# Minibinder mutations against the molybdopterin synthase sulfur carrier subunit

The target is the molybdopterin synthase sulfur carrier subunit from Pseudomonadota.

Target sequence: MSTKAVTDTVVPASNSNSIKVLFFARLREKMGFSEVNFALSQAVTVADLQVLLGEQYPHFFDLPQPILVAVNQEFAGPEQLIAIGDEVAFFPPVTGG

Starting binder: PFEEIMRALLARVKDKGFRRKMLMVFAAALDDDPEGLKRSKEEVKAVMSRDELLRFKRLVQDLMEEVKGSPEAVRFLKAIEKVIDDVLAQ

Predicted starting complex, target first:
């Protein structure tokens, strides 16, 4: 019996194999946009995503460091995995802290 | 300390839309450029209702009581509260 429930793991809601990427405050100004749907073919780490973003949007490499990253509204380190359908937000560095 | 405070505030809210708005306020509170700060507050005002702002302010005040032994944490929470108050005043 093969039912569609057998395809059962995750039915991807994401037809474009993308994540949503957000840039806040002065990062938005540097990038020239606040939000983009970014294509991914597979899960990547936060660190990998940053390289991919810089390859497609070179101004990403010009952003002030260190950048804070949130995945699905929870702050994440460079080894955190990002899956298709996730939302990734970038914050400016905490000056003085 | 700042990251820990932002995590603690986010942990109190499950609604994805509200959490994203909280991130906007955090970004504003971290902005040390006056023009950038004004722009960030305008963005917050455009998307957060008065009820949402008051809820967030309450979360900030509650956490401030929990961490009152840490002057650095309190200072950051007050910066967040000031952004909220500035937006409410408009």
């Amino acid at each position: 019996m093969s039912t569609k429930a057998v395809t059962d793991t995750v039915v991807p809601a994401s037809n474009s194999n993308s994540i949503k990427v957000l840039f806040f405050a002065r990062l938005r100004e540097k990038m020239g946009f606040s939000e983009v749907n970014f294509a991914l073919s597979q899960a990547v780490t936060v660190a990998d995503l940053q390289v991919l973003l810089g390859e497609q949007y070179p101004h990403f490499f010009d952003l002030p460091q260190p950048i804070l990253v949130a995945v699905n509204q929870e702050f994440a380190g460079p080894e955190q995995l990002i899956a298709i359908g996730d939302e990734v937000a970038f914050f400016p560095p905490v000056t003085g802290g | 300390p700042f990251e820990e405070i932002m995590r603690a505030l986010l942990a109190r809210v499950k609604d994805k839309g509200f959490r994203r708005k909280m991130l906007m306020v955090f970004a504003a509170a971290l902005d040390d450029d006056p023009e950038g700060l004004k722009r960030s507050k305008e963005e917050v005002k455009a998307v957060m209702s008065r009820d949402e702002l008051l809820r967030f302010k309450r979360l900030v005040q509650d956490l401030m009581e929990e961490v009152k032994g840490s002057p650095e944490a309190v200072r950051f929470l007050k910066a967040i509260e000031k952004v909220i108050d500035d937006v409410l005043a408009q």

All structures and binding changes here are computed predictions, with no measurement to confirm them.

## Step 1: Asp31Trp + Asp32Leu

The binder bearing Asp31Trp + Asp32Leu is predicted to underperform the starting design, which stays the running best. Both aspartates sit in a binder loop, Asp31 grazing the target's Ala25 and Arg26, and Asp32 its Arg26 and Thr95. The mutant cannot be placed reliably on the target. Losing negative charge near an arginine could hurt, as could the added bulk, but neither mutation can be blamed separately.

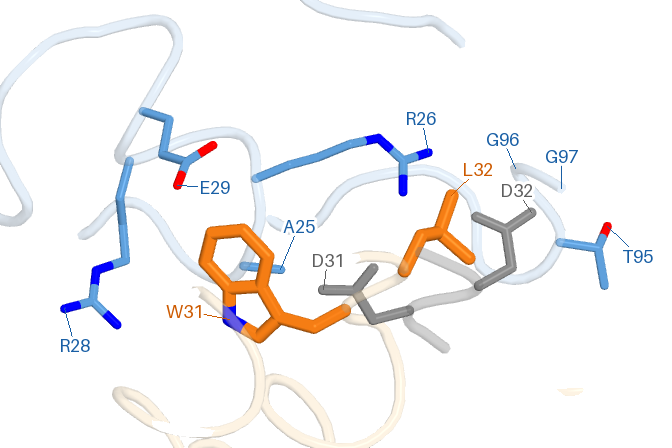
Asp31Trp + Asp32Leu, with old side chains in gray, new ones in orange, and target residues including Ala25, Arg26 and Thr95 in blue. These views use one predicted model apiece and draw its polar contacts as dashes; only those that persist from model to model count as bonds in the text.

## Step 2: Leu30Met + Asp31Glu

If you make Leu30Met + Asp31Glu, predicted binding stays put. Methionine in helix 2 rests against the target's Val94 just as leucine does, while the longer glutamate makes fuller contact with target Ala25. Each position keeps its character, one hydrophobic and one acidic, which probably explains the tolerance. Neither mutation is kept.

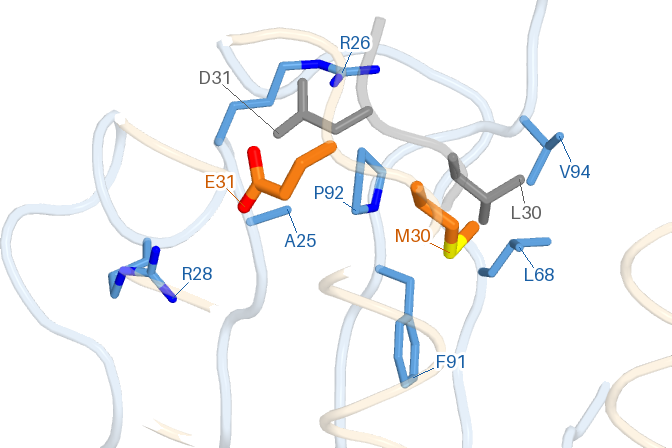
Leu30Met + Asp31Glu, with target residues including Ala25, Arg26 and Val94.

## Step 3: Lys16Arg

The Lys16Arg variant is expected to bind about as strongly as the running best. Lys16, in helix 2, only brushes the target's Gln73, and arginine makes similarly faint contact with target Asn72 and Gln73. Exchanging long, positive side chains at the rim seems to offer little, so lysine stays.

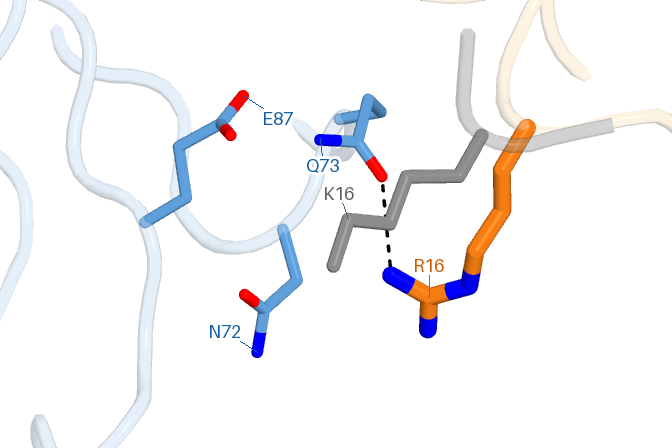
Lys16Arg beside the target's Asn72, Gln73 and Glu87.

## Step 4: Asp31Ser

Due to Asp31Ser, the modelled interaction is undermined. Serine gives up the aspartate's light contact with target Ala25 and Arg26 and finds no lasting partner. Since glutamate is tolerated here in step 2, negative charge near the target's arginines may be what counts: electrostatic attraction does not need tight packing. Asp31 stays.

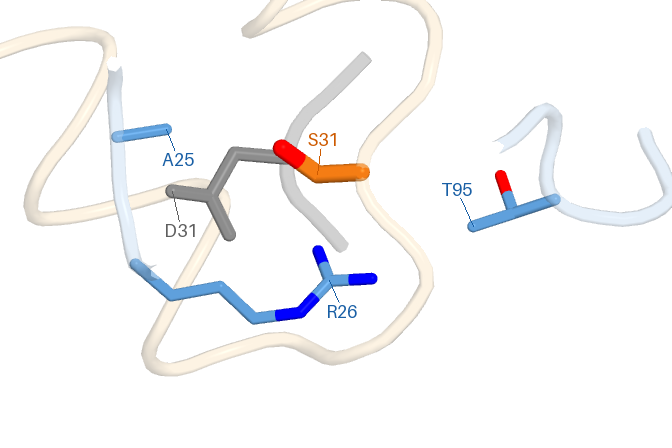
Asp31Ser with the target's Ala25, Arg26 and Thr95.

## Step 5: Asp51Glu

The binder bearing Asp51Glu performs like the running best in the predictions. Position 51 lies in helix 4, where neither acid makes sustained contact with the target. The mutation preserves the charge and only lengthens the side chain, and it is not carried forward.

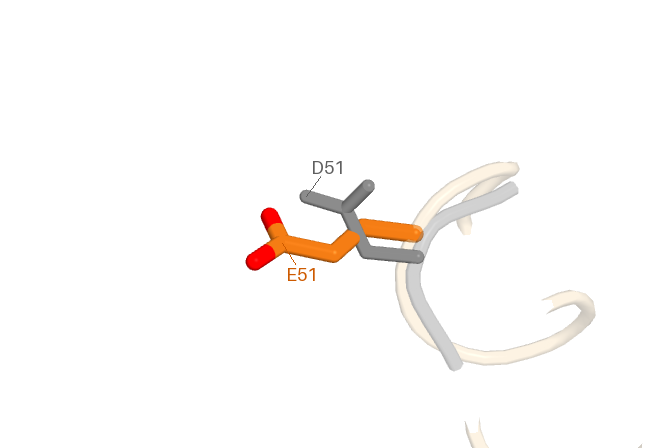
Asp51Glu, with no target residue near enough to be drawn.

## Step 6: Ala46Arg

If you make Ala46Arg, computed binding is essentially unchanged. Alanine at this helix 3 position does not engage the target, and even the much longer, charged arginine finds nothing to hold. The starting design remains the running best.

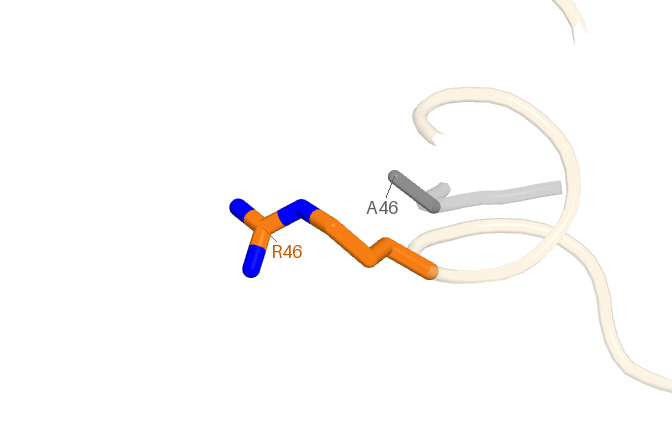
Ala46Arg, with no target residue within drawing distance.

## Step 7: Met24Tyr

The Met24Tyr variant is predicted to bind far more strongly, and becomes the running best. This helix 2 position lies against the target's Phe24 both before and after, so the gain involves no new partner. A plausible reason is better packing: tyrosine offers the phenylalanine a broad aromatic ring and has less flexibility to lose on binding than methionine.

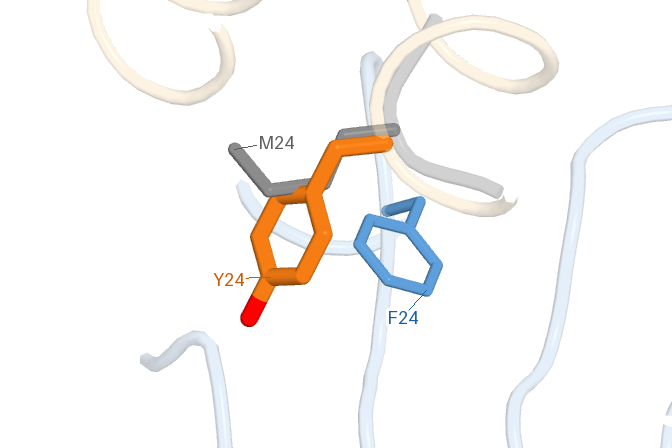
The binder's Met24Tyr next to the target's Phe24.

## Step 8: Leu23Lys

Due to Leu23Lys, the predicted interaction is severely undermined. Leu23, in helix 2, nestles against the target's Phe24, Gln73 and Phe91. Lysine keeps the Phe91 contact, hydrogen-bonds to the backbone of target Asn72 and forms a salt bridge with target Glu87. A like-charge approach between binder Arg20 and target Lys20 also disappears.

Those apparent benefits probably cannot pay for lost hydrophobic packing and for stripping water from a charge beside an aromatic patch. Leucine stays.

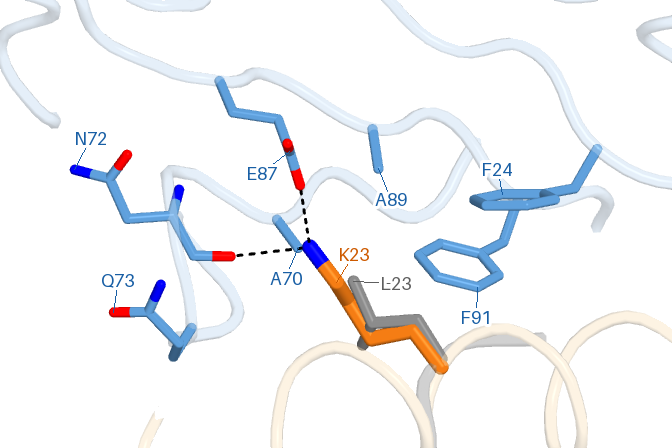
Leu23Lys among target residues including Phe24, Asn72, Glu87 and Phe91.

## Step 9: Gly36Ser

The binder bearing Gly36Ser is predicted to outperform the running best, and replaces it. Gly36, in helix 3, hardly reaches the target's Arg28. Serine hydrogen-bonds to that arginine through both backbone and side chain, bonds to the backbone of target Ala25 and Arg26, and sits against target Glu29. A small hydroxyl-bearing side chain appears well matched to this polar spot.

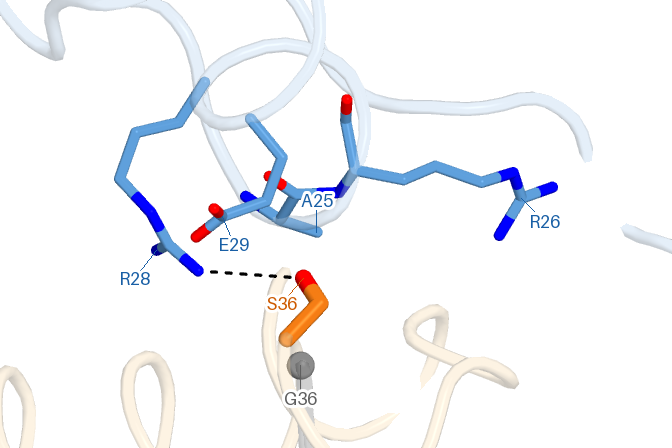
Gly36Ser with the target's Ala25, Arg26, Arg28 and Glu29.

## Step 10: Arg19Lys + Arg20Phe

If you make Arg19Lys + Arg20Phe in helix 2, predicted binding goes down. Binder Arg19 hydrogen-bonds to the backbone of target Gln73 and forms a salt bridge with target Glu74, whereas lysine merely leans on Gln73. Phenylalanine at position 20 touches the target's Leu22, Gln73 and Glu87 but cannot replace the arginine's salt bridge to Glu87. The lost polar contacts are the likely cost, though each mutation's share is unknown. Both arginines stay.

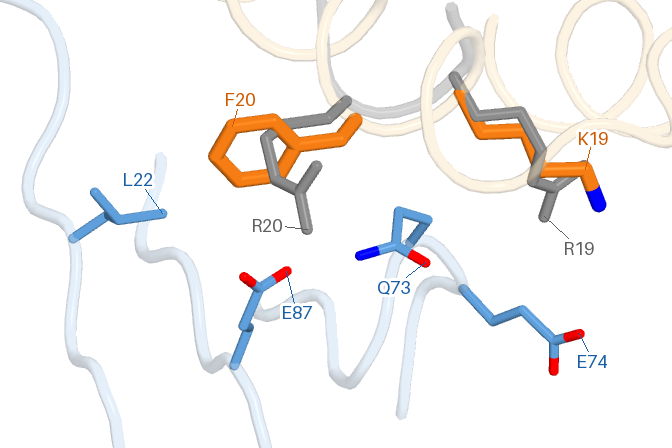
Arg19Lys + Arg20Phe with the target's Leu22, Gln73, Glu74 and Glu87.

## Step 11: Tyr24Pro

The Tyr24Pro variant is expected to bind less strongly. Proline still meets the target's Phe24, but binder Arg7 loses its hydrogen bond to the backbone of target Phe75, and binder Leu30 comes away from target Phe91. Proline lacks both an aromatic ring and the backbone NH that a helix uses, so it may distort helix 2 as well as pack less well. Tyrosine is retained.

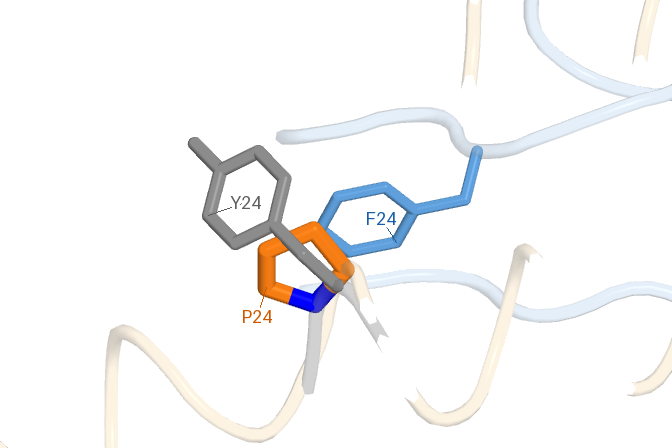
The binder's Tyr24Pro beside the target's Phe24.

## Step 12: Glu43Gly

With Glu43Gly, the computed interaction is weakened. Glu43 extends from helix 3 to lie along the target's Arg28 and form a salt bridge with it, and glycine does neither. That lost pairing is the simplest explanation, although glycine may also loosen the helix. Glu43 stays.

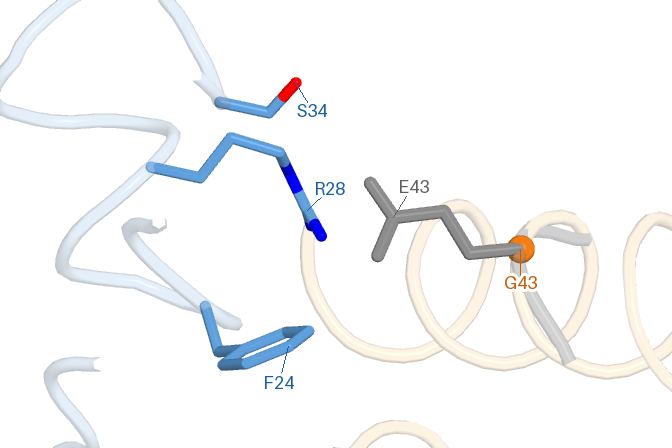
Glu43Gly with the target's Phe24, Arg28 and Ser34.

## Step 13: Lys16Pro + Ala27Gly

The binder bearing Lys16Pro + Ala27Gly outperforms the running best in the predictions, and both helix 2 mutations are carried forward. Proline, like lysine, only skims target Gln73. Ala27 sits against the target's Phe24 and Phe91, while glycine makes just glancing contact with these and target Ala25.

The gains appear elsewhere: binder Leu30 reaches target Pro92, and binder Asp31 forms a salt bridge with target Arg28, although binder Ser36 loses its hydrogen bond to the backbone of target Arg26. Removing a methyl group may let the helix settle differently, or proline may adjust its first turn. The paired change cannot distinguish these.

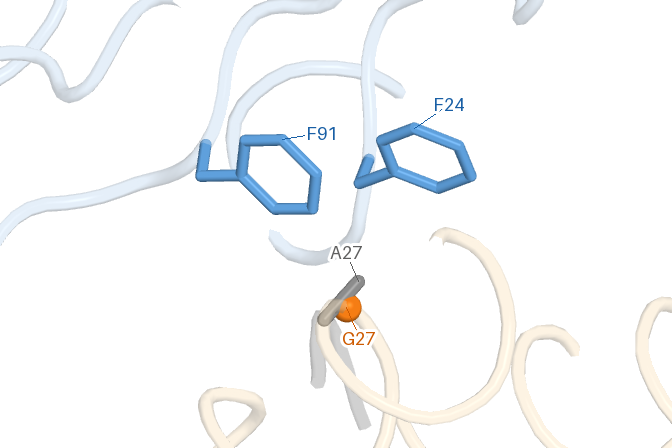
Ala27Gly with the target's Phe24 and Phe91.

## Step 14: Ser36Leu + Glu43Trp

If you make Ser36Leu + Glu43Trp in helix 3, predicted binding drops sharply. Leucine contacts the target's Arg26 and Glu29, and tryptophan its Arg28 and Ser34, but the serine's hydrogen bonds and the glutamate's salt bridge to Arg28 are gone. Binder Asp32 also loses its salt bridge to target Arg26, while a like-charge approach between binder Arg39 and target Arg28 is relieved. Hydrophobic bulk seems a poor substitute for polar partners here, and the pair is dropped.

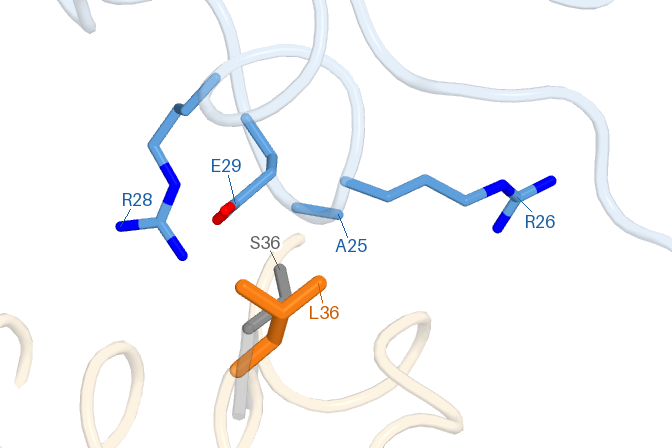
Ser36Leu with the target's Ala25, Arg26, Arg28 and Glu29.

## Step 15: Asp32Glu

The Asp32Glu variant is predicted to bind about as strongly as the running best. This loop residue trades its salt bridge with target Arg26 for contact with target Gly96, and binder Arg20 is no longer close to the like-charged target Lys20. These changes may offset one another, or the bridge may contribute little. Aspartate stays.

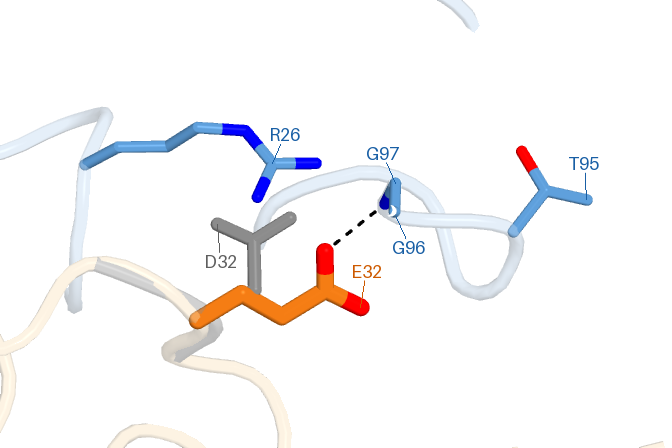
Asp32Glu with the target's Arg26, Thr95, Gly96 and Gly97.

## Step 16: Gly27Tyr

Due to Gly27Tyr, the modelled interaction is badly undermined. Gly27 lightly contacts the target's Phe24, Ala25 and Phe91, whereas the tyrosine variant yields no trustworthy bound arrangement to inspect. Since alanine and glycine both fit, the likely problem is too little room for a large ring between helix 2 and the target. Glycine is kept.

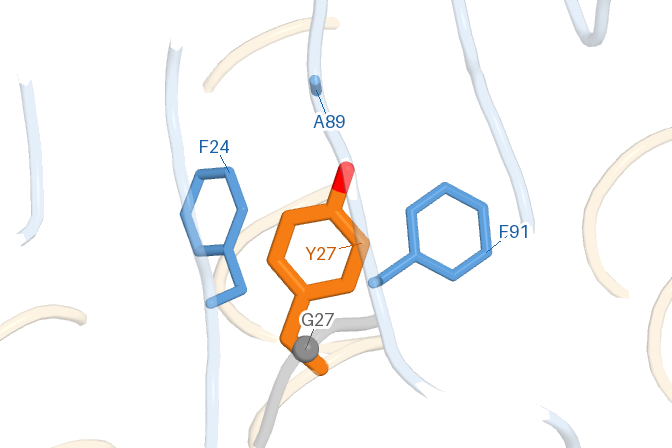
Gly27Tyr with the target's Phe24, Ala89 and Phe91.

## Lys16Pro + Met24Tyr + Ala27Gly + Gly36Ser

The overall best design is the one from step 13, which carries these four mutations. It is predicted to bind far better than the start, and its interface is modelled with confidence.

Final sequence: PFEEIMRALLARVKDPGFRRKMLYVFGAALDDDPESLKRSKEEVKAVMSRDELLRFKRLVQDLMEEVKGSPEAVRFLKAIEKVIDDVLAQ

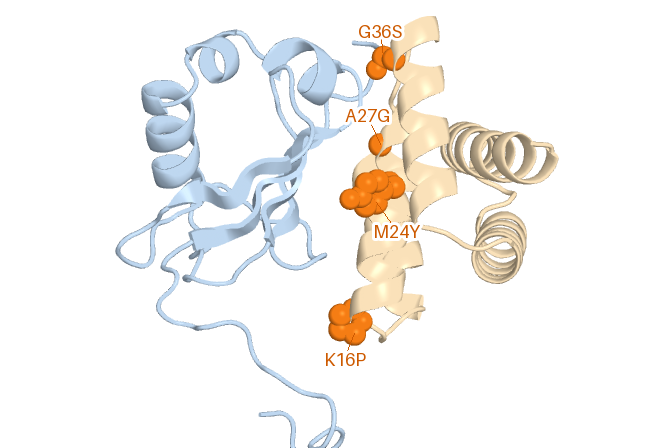
The whole final complex, with the target in pale blue, the binder in pale orange and the side chains that differ from the start as orange spheres.

## What this target wants from a binder

The predictions favor a hydrophobic center on helix 2, facing the target's Phe24 and Phe91: leucine at binder position 23, an aromatic tyrosine at 24 and a very small residue at 27. Binder Leu30 extends this patch to target Pro92 and Val94. In helix 1, Phe2 meets target Val94, while Glu3, Met6, Arg7 and Leu10 gather around target Phe75, though no step tests these positions.

Around that center, the predictions favor complementary polar groups. Binder Arg19 and Arg20 pair with target Glu74 and Glu87. The target's Arg28 is served by acids at binder positions 31 and 43 and serine at 36, plus a hydrogen bond from binder Ser40. Binder Asp32 and Arg39 add salt bridges to target Arg26 and Glu29.

The models disfavor a positive charge at binder position 23, proline at 24, bulk at 27, and replacing the tested polar partners with large hydrophobic residues. The mutations away from the interface, at 46 and 51, bring no predicted benefit.